The target is 40S ribosomal protein S7 from Entamoeba, a component of the small ribosomal subunit.

Target sequence: MSGKMTAAKSAARAQVSTEVVVKKPGFDAYSKLVKEAVAGIPELKGVKVISAKKITISKDKKATVIFIPLRMMRICRASFEKVIEALEKKLNGPVFIIGKRVVAHTKKVGQSGKTDYKPRSRTSKAVHEAYLNEMLYPIEVAGQRVHVALAHKKVTNSKTVFVAVDDAKLKNTVKAKLPIYSAVYKNITGEKVKFAFPVVA

Starting minibinder, 84 residues: QRVTTDEWRFGDGPPEPVTLIEHPGGDMELIVNLRDRNGRPWVIRVRRERGPDDDDEEEDEEDLRLMRRIMRRQVRDFRYRYSN

Predicted structure:
Amino acid sequence: MSGKMTAAKSAARAQVSTEVVVKKPGFDAYSKLVKEAVAGIPELKGVKVISAKKITISKDKKATVIFIPLRMMRICRASFEKVIEALEKKLNGPVFIIGKRVVAHTKKVGQSGKTDYKPRSRTSKAVHEAYLNEMLYPIEVAGQRVHVALAHKKVTNSKTVFVAVDDAKLKNTVKAKLPIYSAVYKNITGEKVKFAFPVVA
Amino acid sequence: QRVTTDEWRFGDGPPEPVTLIEHPGGDMELIVNLRDRNGRPWVIRVRRERGPDDDDEEEDEEDLRLMRRIMRRQVRDFRYRYSN
């Protein structure tokens, strides 16, 4: 009996298959649509969809965010242009593939060999930065500006992320997407951020 | 307008030049230019706008102290992600 289970475990681990898990009616309806779209793309074989969101930016504009296990981002990036083009065609709009991360809290004091603080990779700021870079992939962040306004002791913050695009043809495409990036980032992180091109002196 | 730049120490990190701009009309602005771990620029601006009714030298000193505290907090938060 034990030998059969050991062999079955080894065989099951060697055969990675992605199962679609429907968690709740209504909340998963769009995720089910996205799971079907992903299943139809050979380059995404084995990729699991954790969840998907439809983000309405305006009357005629929507974007789709697809959350996958972080370990599977490599599969998506191997043929990234093909994958994104196929998904955008199937879903009729911009598509963003994000590796799902969870913000960690510090474990209780007293665990052997562990620190009492959050790992830097799992703080809310680190997760938000990772989501920023993944949302923009393959475009890179060129810089950031934080503006803090103080009026009558009221403090307001705003943040601008500058994106670097060297190719003039790509730049026109990205220019149209700047408000989309803001809407997507706000949806997935809760941060209000403006995206712009850097001003070169 | 008056522009002054001084080096500030921010915790255990390197000193950074911080610029104070006193604008005509009484607005004040602090600016720090930083670099993240990849060398990309990060700019932090703290600006206080003067209210139209304010009589203002005593309030300017209080507000400048608040602006400096805000700036130090912003730089500390930035460096938390930078250091390690």

The site centers on a target strand running from A142 to L150, with nearby residues including R120, K125, E129 and K153. The binder's fourth strand pairs with this strand through backbone hydrogen bonds, and the binder's helix lies against target V148, L150 and K125. All structures and binding effects here come from computation, not measurement. Each design is compared with the parent sequence, meaning the best one so far.

Introduced into the parent sequence, P41S produces a large loss in predicted binding. In the binder's pairing strand, P41 rests against target G143 and shares a backbone hydrogen bond with target Q144. With serine, the binder can no longer be placed reliably on the target. The proline ring probably both restrains the backbone and covers the flat surface left by a glycine, neither of which a small, flexible polar residue does well.

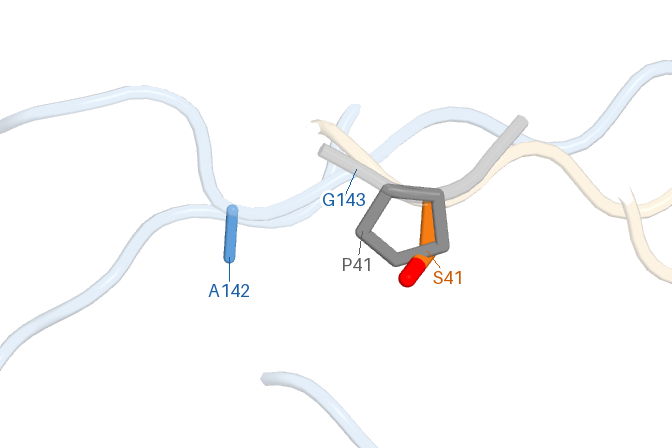
Binder substitution P41S beside target A142 and G143, with the old side chain in gray, the new one in orange and target residues in blue. Only one of the repeated predictions is pictured each time, with dashes for its possible hydrogen bonds; the text counts only contacts that most of the models share.

Due to W42Q, the modelled interaction is severely undermined. W42, next along the binder strand, lies across target Q144, V146 and K159, whereas the glutamine variant yields no dependable bound arrangement. The likely reason is that the broad indole ring covers the valine and the aliphatic parts of its neighbors, which a narrower, polar side chain cannot do.

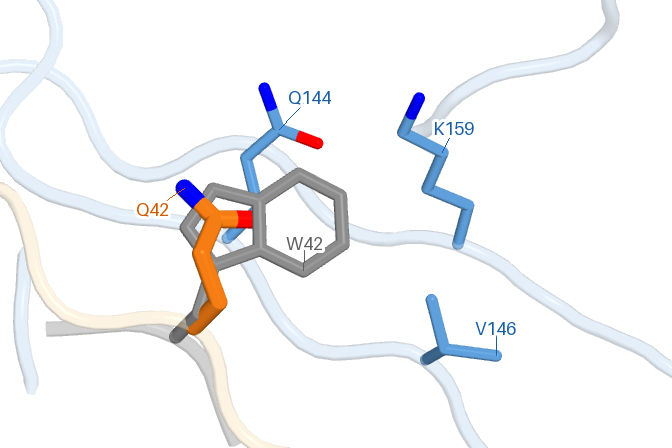
Binder substitution W42Q with target Q144, V146 and K159.

The I70V variant is predicted to engage the target less strongly than the parent sequence does. I70 reaches from the binder helix to target V148, and valine keeps that contact. Being one carbon smaller, it presumably fills the space between helix and strand less completely. The starting sequence remains the parent.

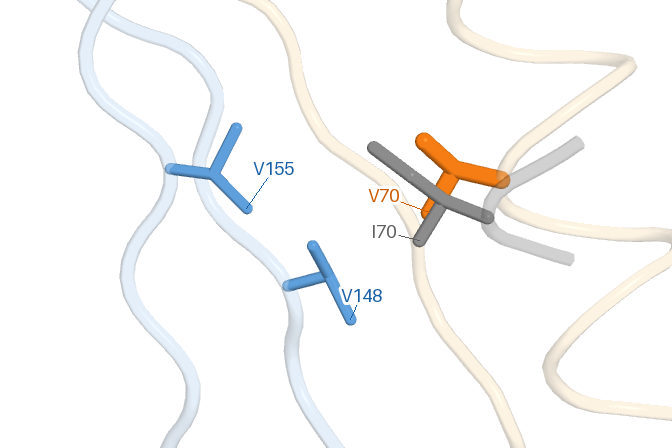
Binder substitution I70V with target V148 and V155.

For R45Q, predicted binding improves relative to the parent sequence. R45, in the middle of the binder strand, lies against target R145, bringing like charges together. Glutamine keeps the backbone hydrogen bonds to target V146 and V148, forms a hydrogen bond with R145 and contacts H147. The gain plausibly comes from exchanging repulsion for a compatible polar contact. R45Q is carried forward.

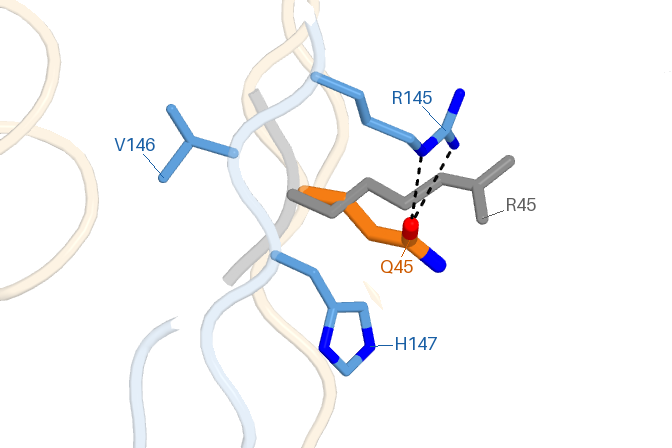
Binder substitution R45Q with target R145, V146 and H147.

Introduced into this new parent, M67L produces no net change in computed binding. M67 on the binder helix only grazes target L150, while leucine settles against it. The closer hydrophobic contact brings no evident benefit, and methionine stays.

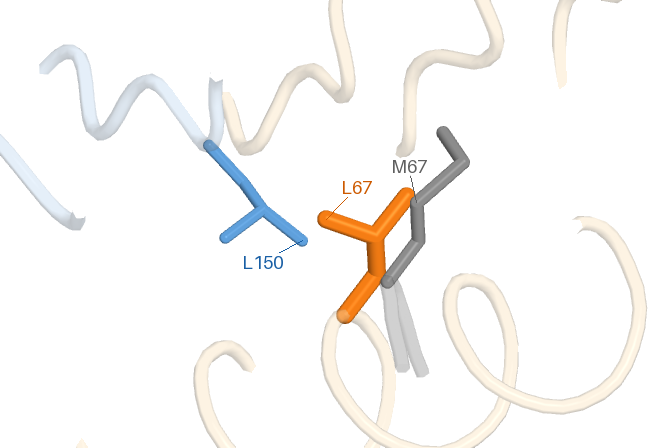
Binder substitution M67L with target L150.

With I44V, the predicted interaction is essentially undisturbed. This binder strand position makes only glancing contact with target V146, before and after. Both residues are β-branched and suit a strand, and the extra carbon of isoleucine seems to matter less here than at binder position 70. The parent keeps I44.

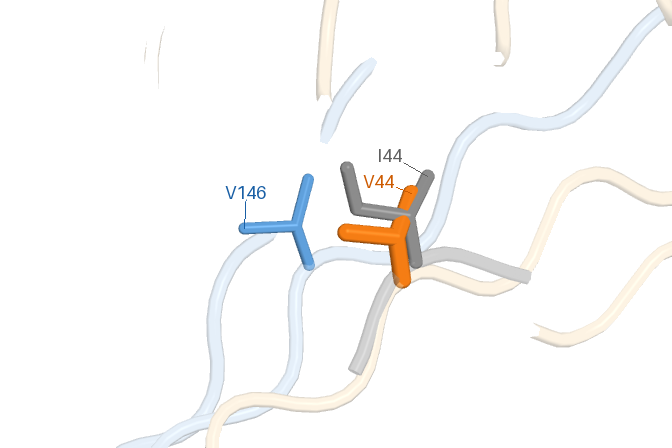
Binder substitution I44V with target V146.

The R40I variant is expected to engage the target more strongly than the parent sequence does. At the start of the binder strand, R40 forms a salt bridge with target E140, and it both touches target V141 and hydrogen bonds to its backbone. Isoleucine gives these up and sits against target G143, while binder P41 gains contact with target A142. A compact nonpolar side chain may fit this end of the strand more closely, and polar bonds that compete with water may be worth little. R40I joins R45Q in the parent.

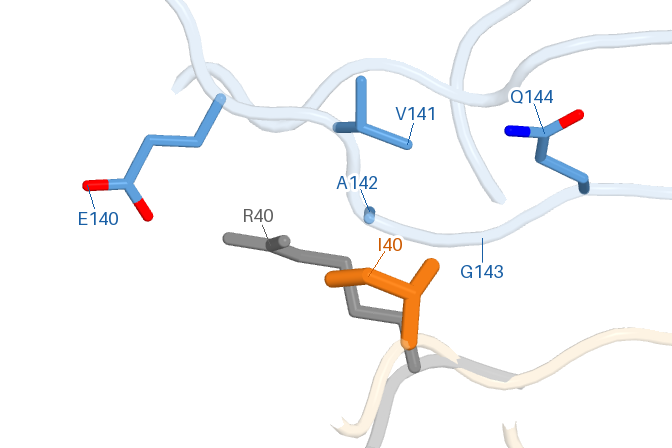
Binder substitution R40I with target E140, V141, A142, G143 and Q144.

For R48A, computed binding deteriorates relative to the parent sequence. Both residues contact target L150 from the binder strand, but the long aliphatic stem of arginine probably covers more of the leucine than a methyl group can. Elsewhere, binder I40, E49 and I70 gain contacts with target V141, A151 and L150, respectively, and the charge of binder R81 is no longer close to target K125. These shifts do not make up the loss, so R48 stays.

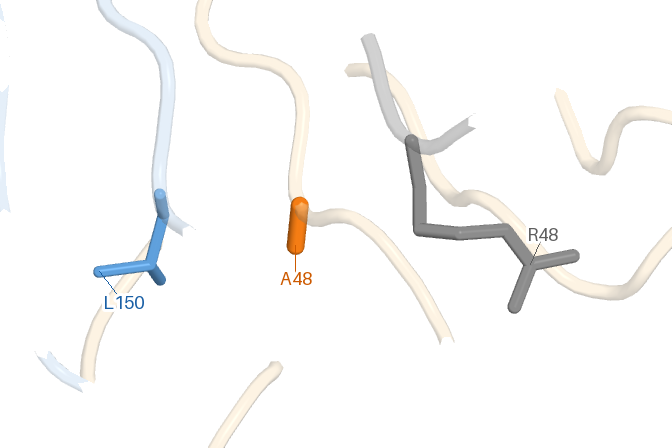
Binder substitution R48A with target L150.

Introduced into the parent sequence, P41T produces a loss in predicted binding. Threonine preserves the backbone hydrogen bond with target Q144 but loses the proline's contacts with target A142 and G143. Taken with P41S, this suggests that the ring supplies a shape and rigidity that small hydroxyl side chains lack. The milder loss could reflect threonine's preference for strands, although the parent has also changed since serine was tried. P41 is retained.

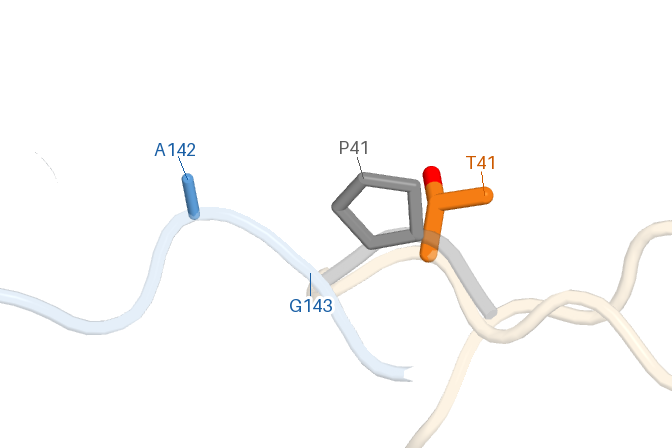
Binder substitution P41T with target A142 and G143.

Due to R81N, the modelled interaction is reinforced. R81, near the end of the binder helix, lies against target K125 with their positive charges close together. Asparagine keeps the contact without the charge, and binder I40 gains a contact with target V141. As at binder position 45, relief of repulsion is the likely explanation. R81N is carried forward with R40I and R45Q.

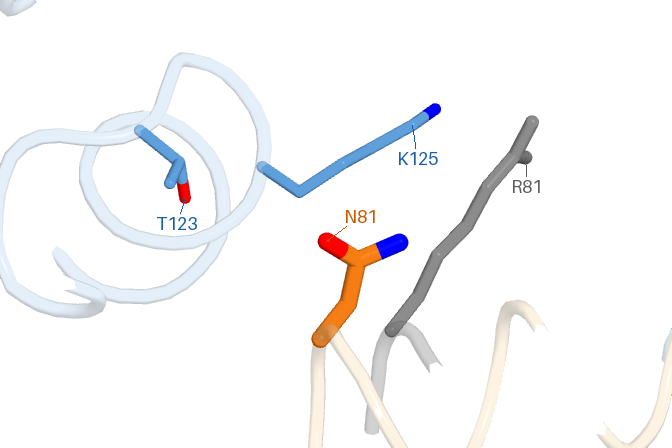
Binder substitution R81N with target T123 and K125.

The Y80R variant is predicted to engage the target about as strongly as the parent sequence does. Y80 on the binder helix brushes target K118, R120 and T123, and arginine makes no persistent contact. There appears to be little to lose here, and the new charge may simply stay clear of this basic patch. Tyrosine is kept.

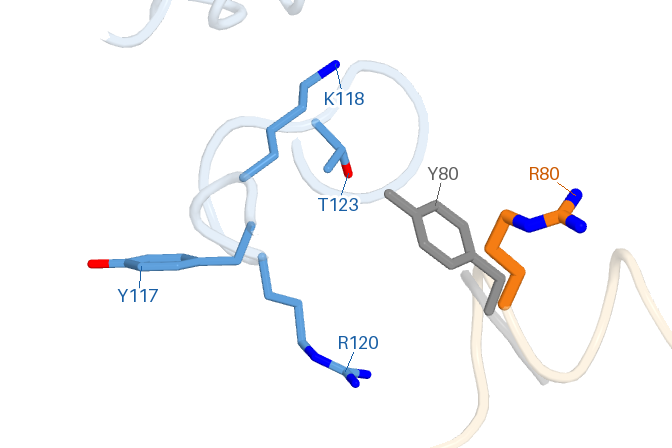
Binder substitution Y80R with target Y117, K118, R120 and T123.

For E62Q, computed binding persists about unchanged. E62 on the binder helix forms a salt bridge with target K153, while glutamine finds no lasting partner on the target. The salt bridge between binder R37 and target E129 also disappears. These ion pairs seem to contribute little, perhaps because water solvates the separated charges nearly as well. The substitution is not adopted.

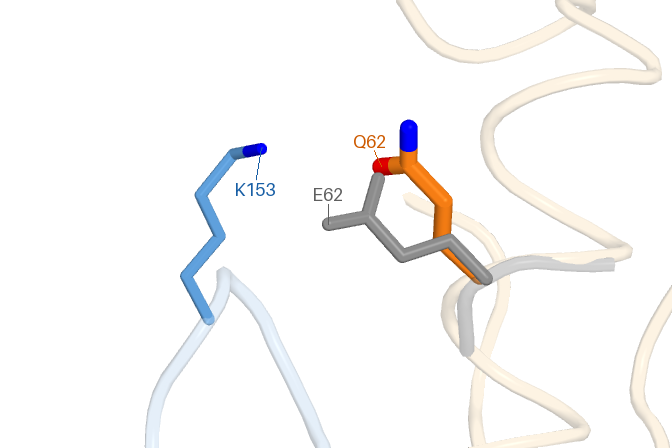
Binder substitution E62Q with target K153.

Introduced into the parent sequence, I40M produces no net change in predicted binding. I40 contacts target V141 and G143, and the longer methionine also reaches A142 and Q144. Elsewhere, binder V43 meets target R145 and binder Y80 gains a backbone hydrogen bond to target R120, but binder R37 comes near the like charge of R120. That repulsion or methionine's flexibility may offset the added contacts. Either nonpolar residue serves, and I40 stays.

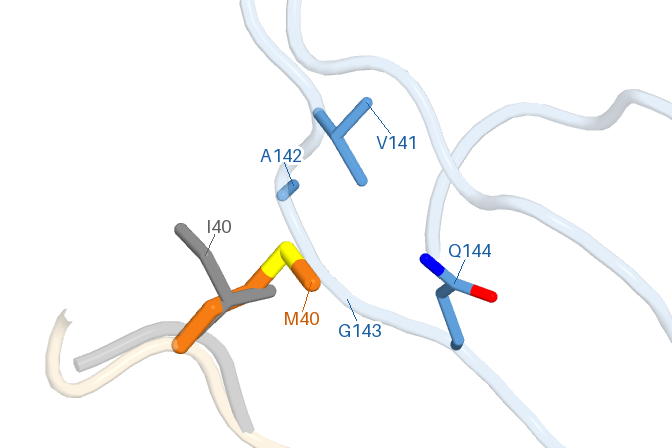
Binder substitution I40M with target V141, A142, G143 and Q144.

With N84D, the computed interaction is largely undisturbed. The binder's C-terminal residue only skims target R120 as either asparagine or aspartate, and binder R37 again approaches R120. A negative charge could suit the arginine in principle, but a chain end is probably too mobile to hold a useful pairing. The parent keeps N84.

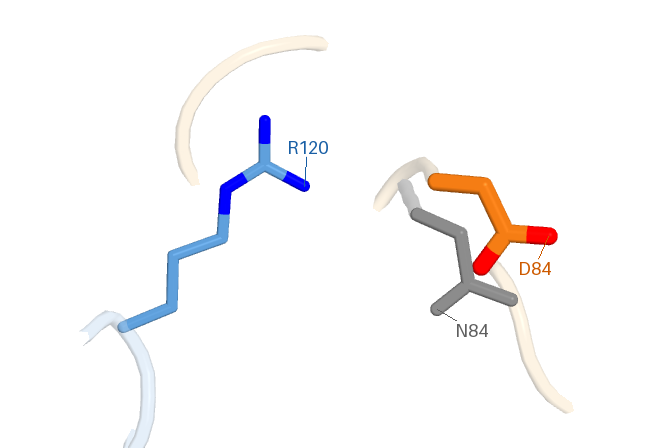
Binder substitution N84D with target R120.

The R47I variant is expected to engage the target about as strongly as the parent sequence does. R47 in the binder strand lies against target H147 and makes backbone hydrogen bonds with target V148 and L150. Isoleucine keeps all of these and adds contact with target A149, but the backbone hydrogen bond between binder E49 and target L150 is lost. Better packing and shorter strand pairing may cancel, and R47 is retained.

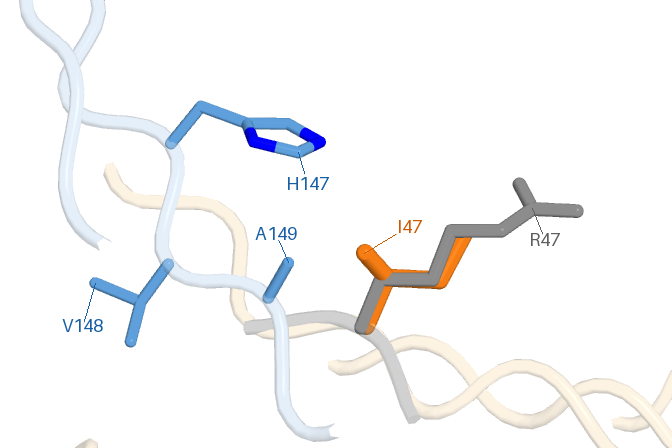
Binder substitution R47I with target H147, V148 and A149.

The best design overall carries R40I, R45Q and R81N. It is predicted to bind far better than the starting sequence, and its interface is modelled with confidence.

Final sequence: QRVTTDEWRFGDGPPEPVTLIEHPGGDMELIVNLRDRNGIPWVIQVRRERGPDDDDEEEDEEDLRLMRRIMRRQVRDFRYNYSN

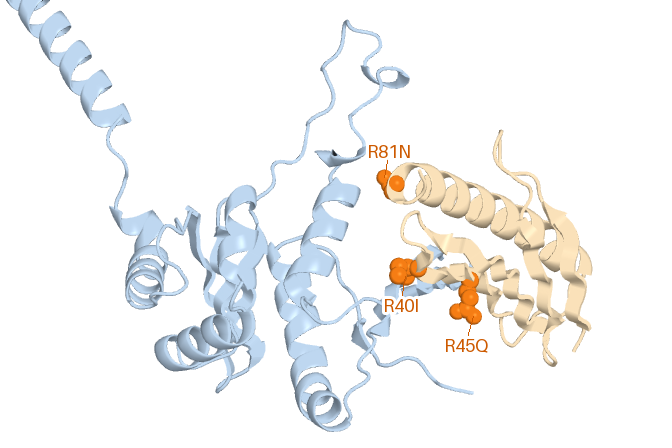
The whole final complex, with the target in pale blue, the binder in pale orange and binder side chains I40, Q45 and N81 as orange spheres.

Against this target, the predictions favor a binder strand whose positions 41 to 49 pair with the backbone of target Q144, V146, V148 and L150, supported by well-fitted side chains. On the binder, that means proline at 41 against target A142 and G143, tryptophan at 42 across target Q144, V146 and K159, a long side chain at 48 over target L150, and isoleucine at 70 against target V148. A nonpolar residue such as isoleucine or methionine is preferred at binder position 40. Neutral amides are favored at binder positions 45 and 81, which face target R145 and K125.

The predictions argue against arginine at binder positions 40, 45 and 81, small polar replacements for P41, and smaller side chains at 42, 48 and 70. The substitutions tried at binder positions 44, 47, 62, 67, 80 and 84 are tolerated without gain, so an extra contact or a peripheral salt bridge is not enough reason to expect tighter binding.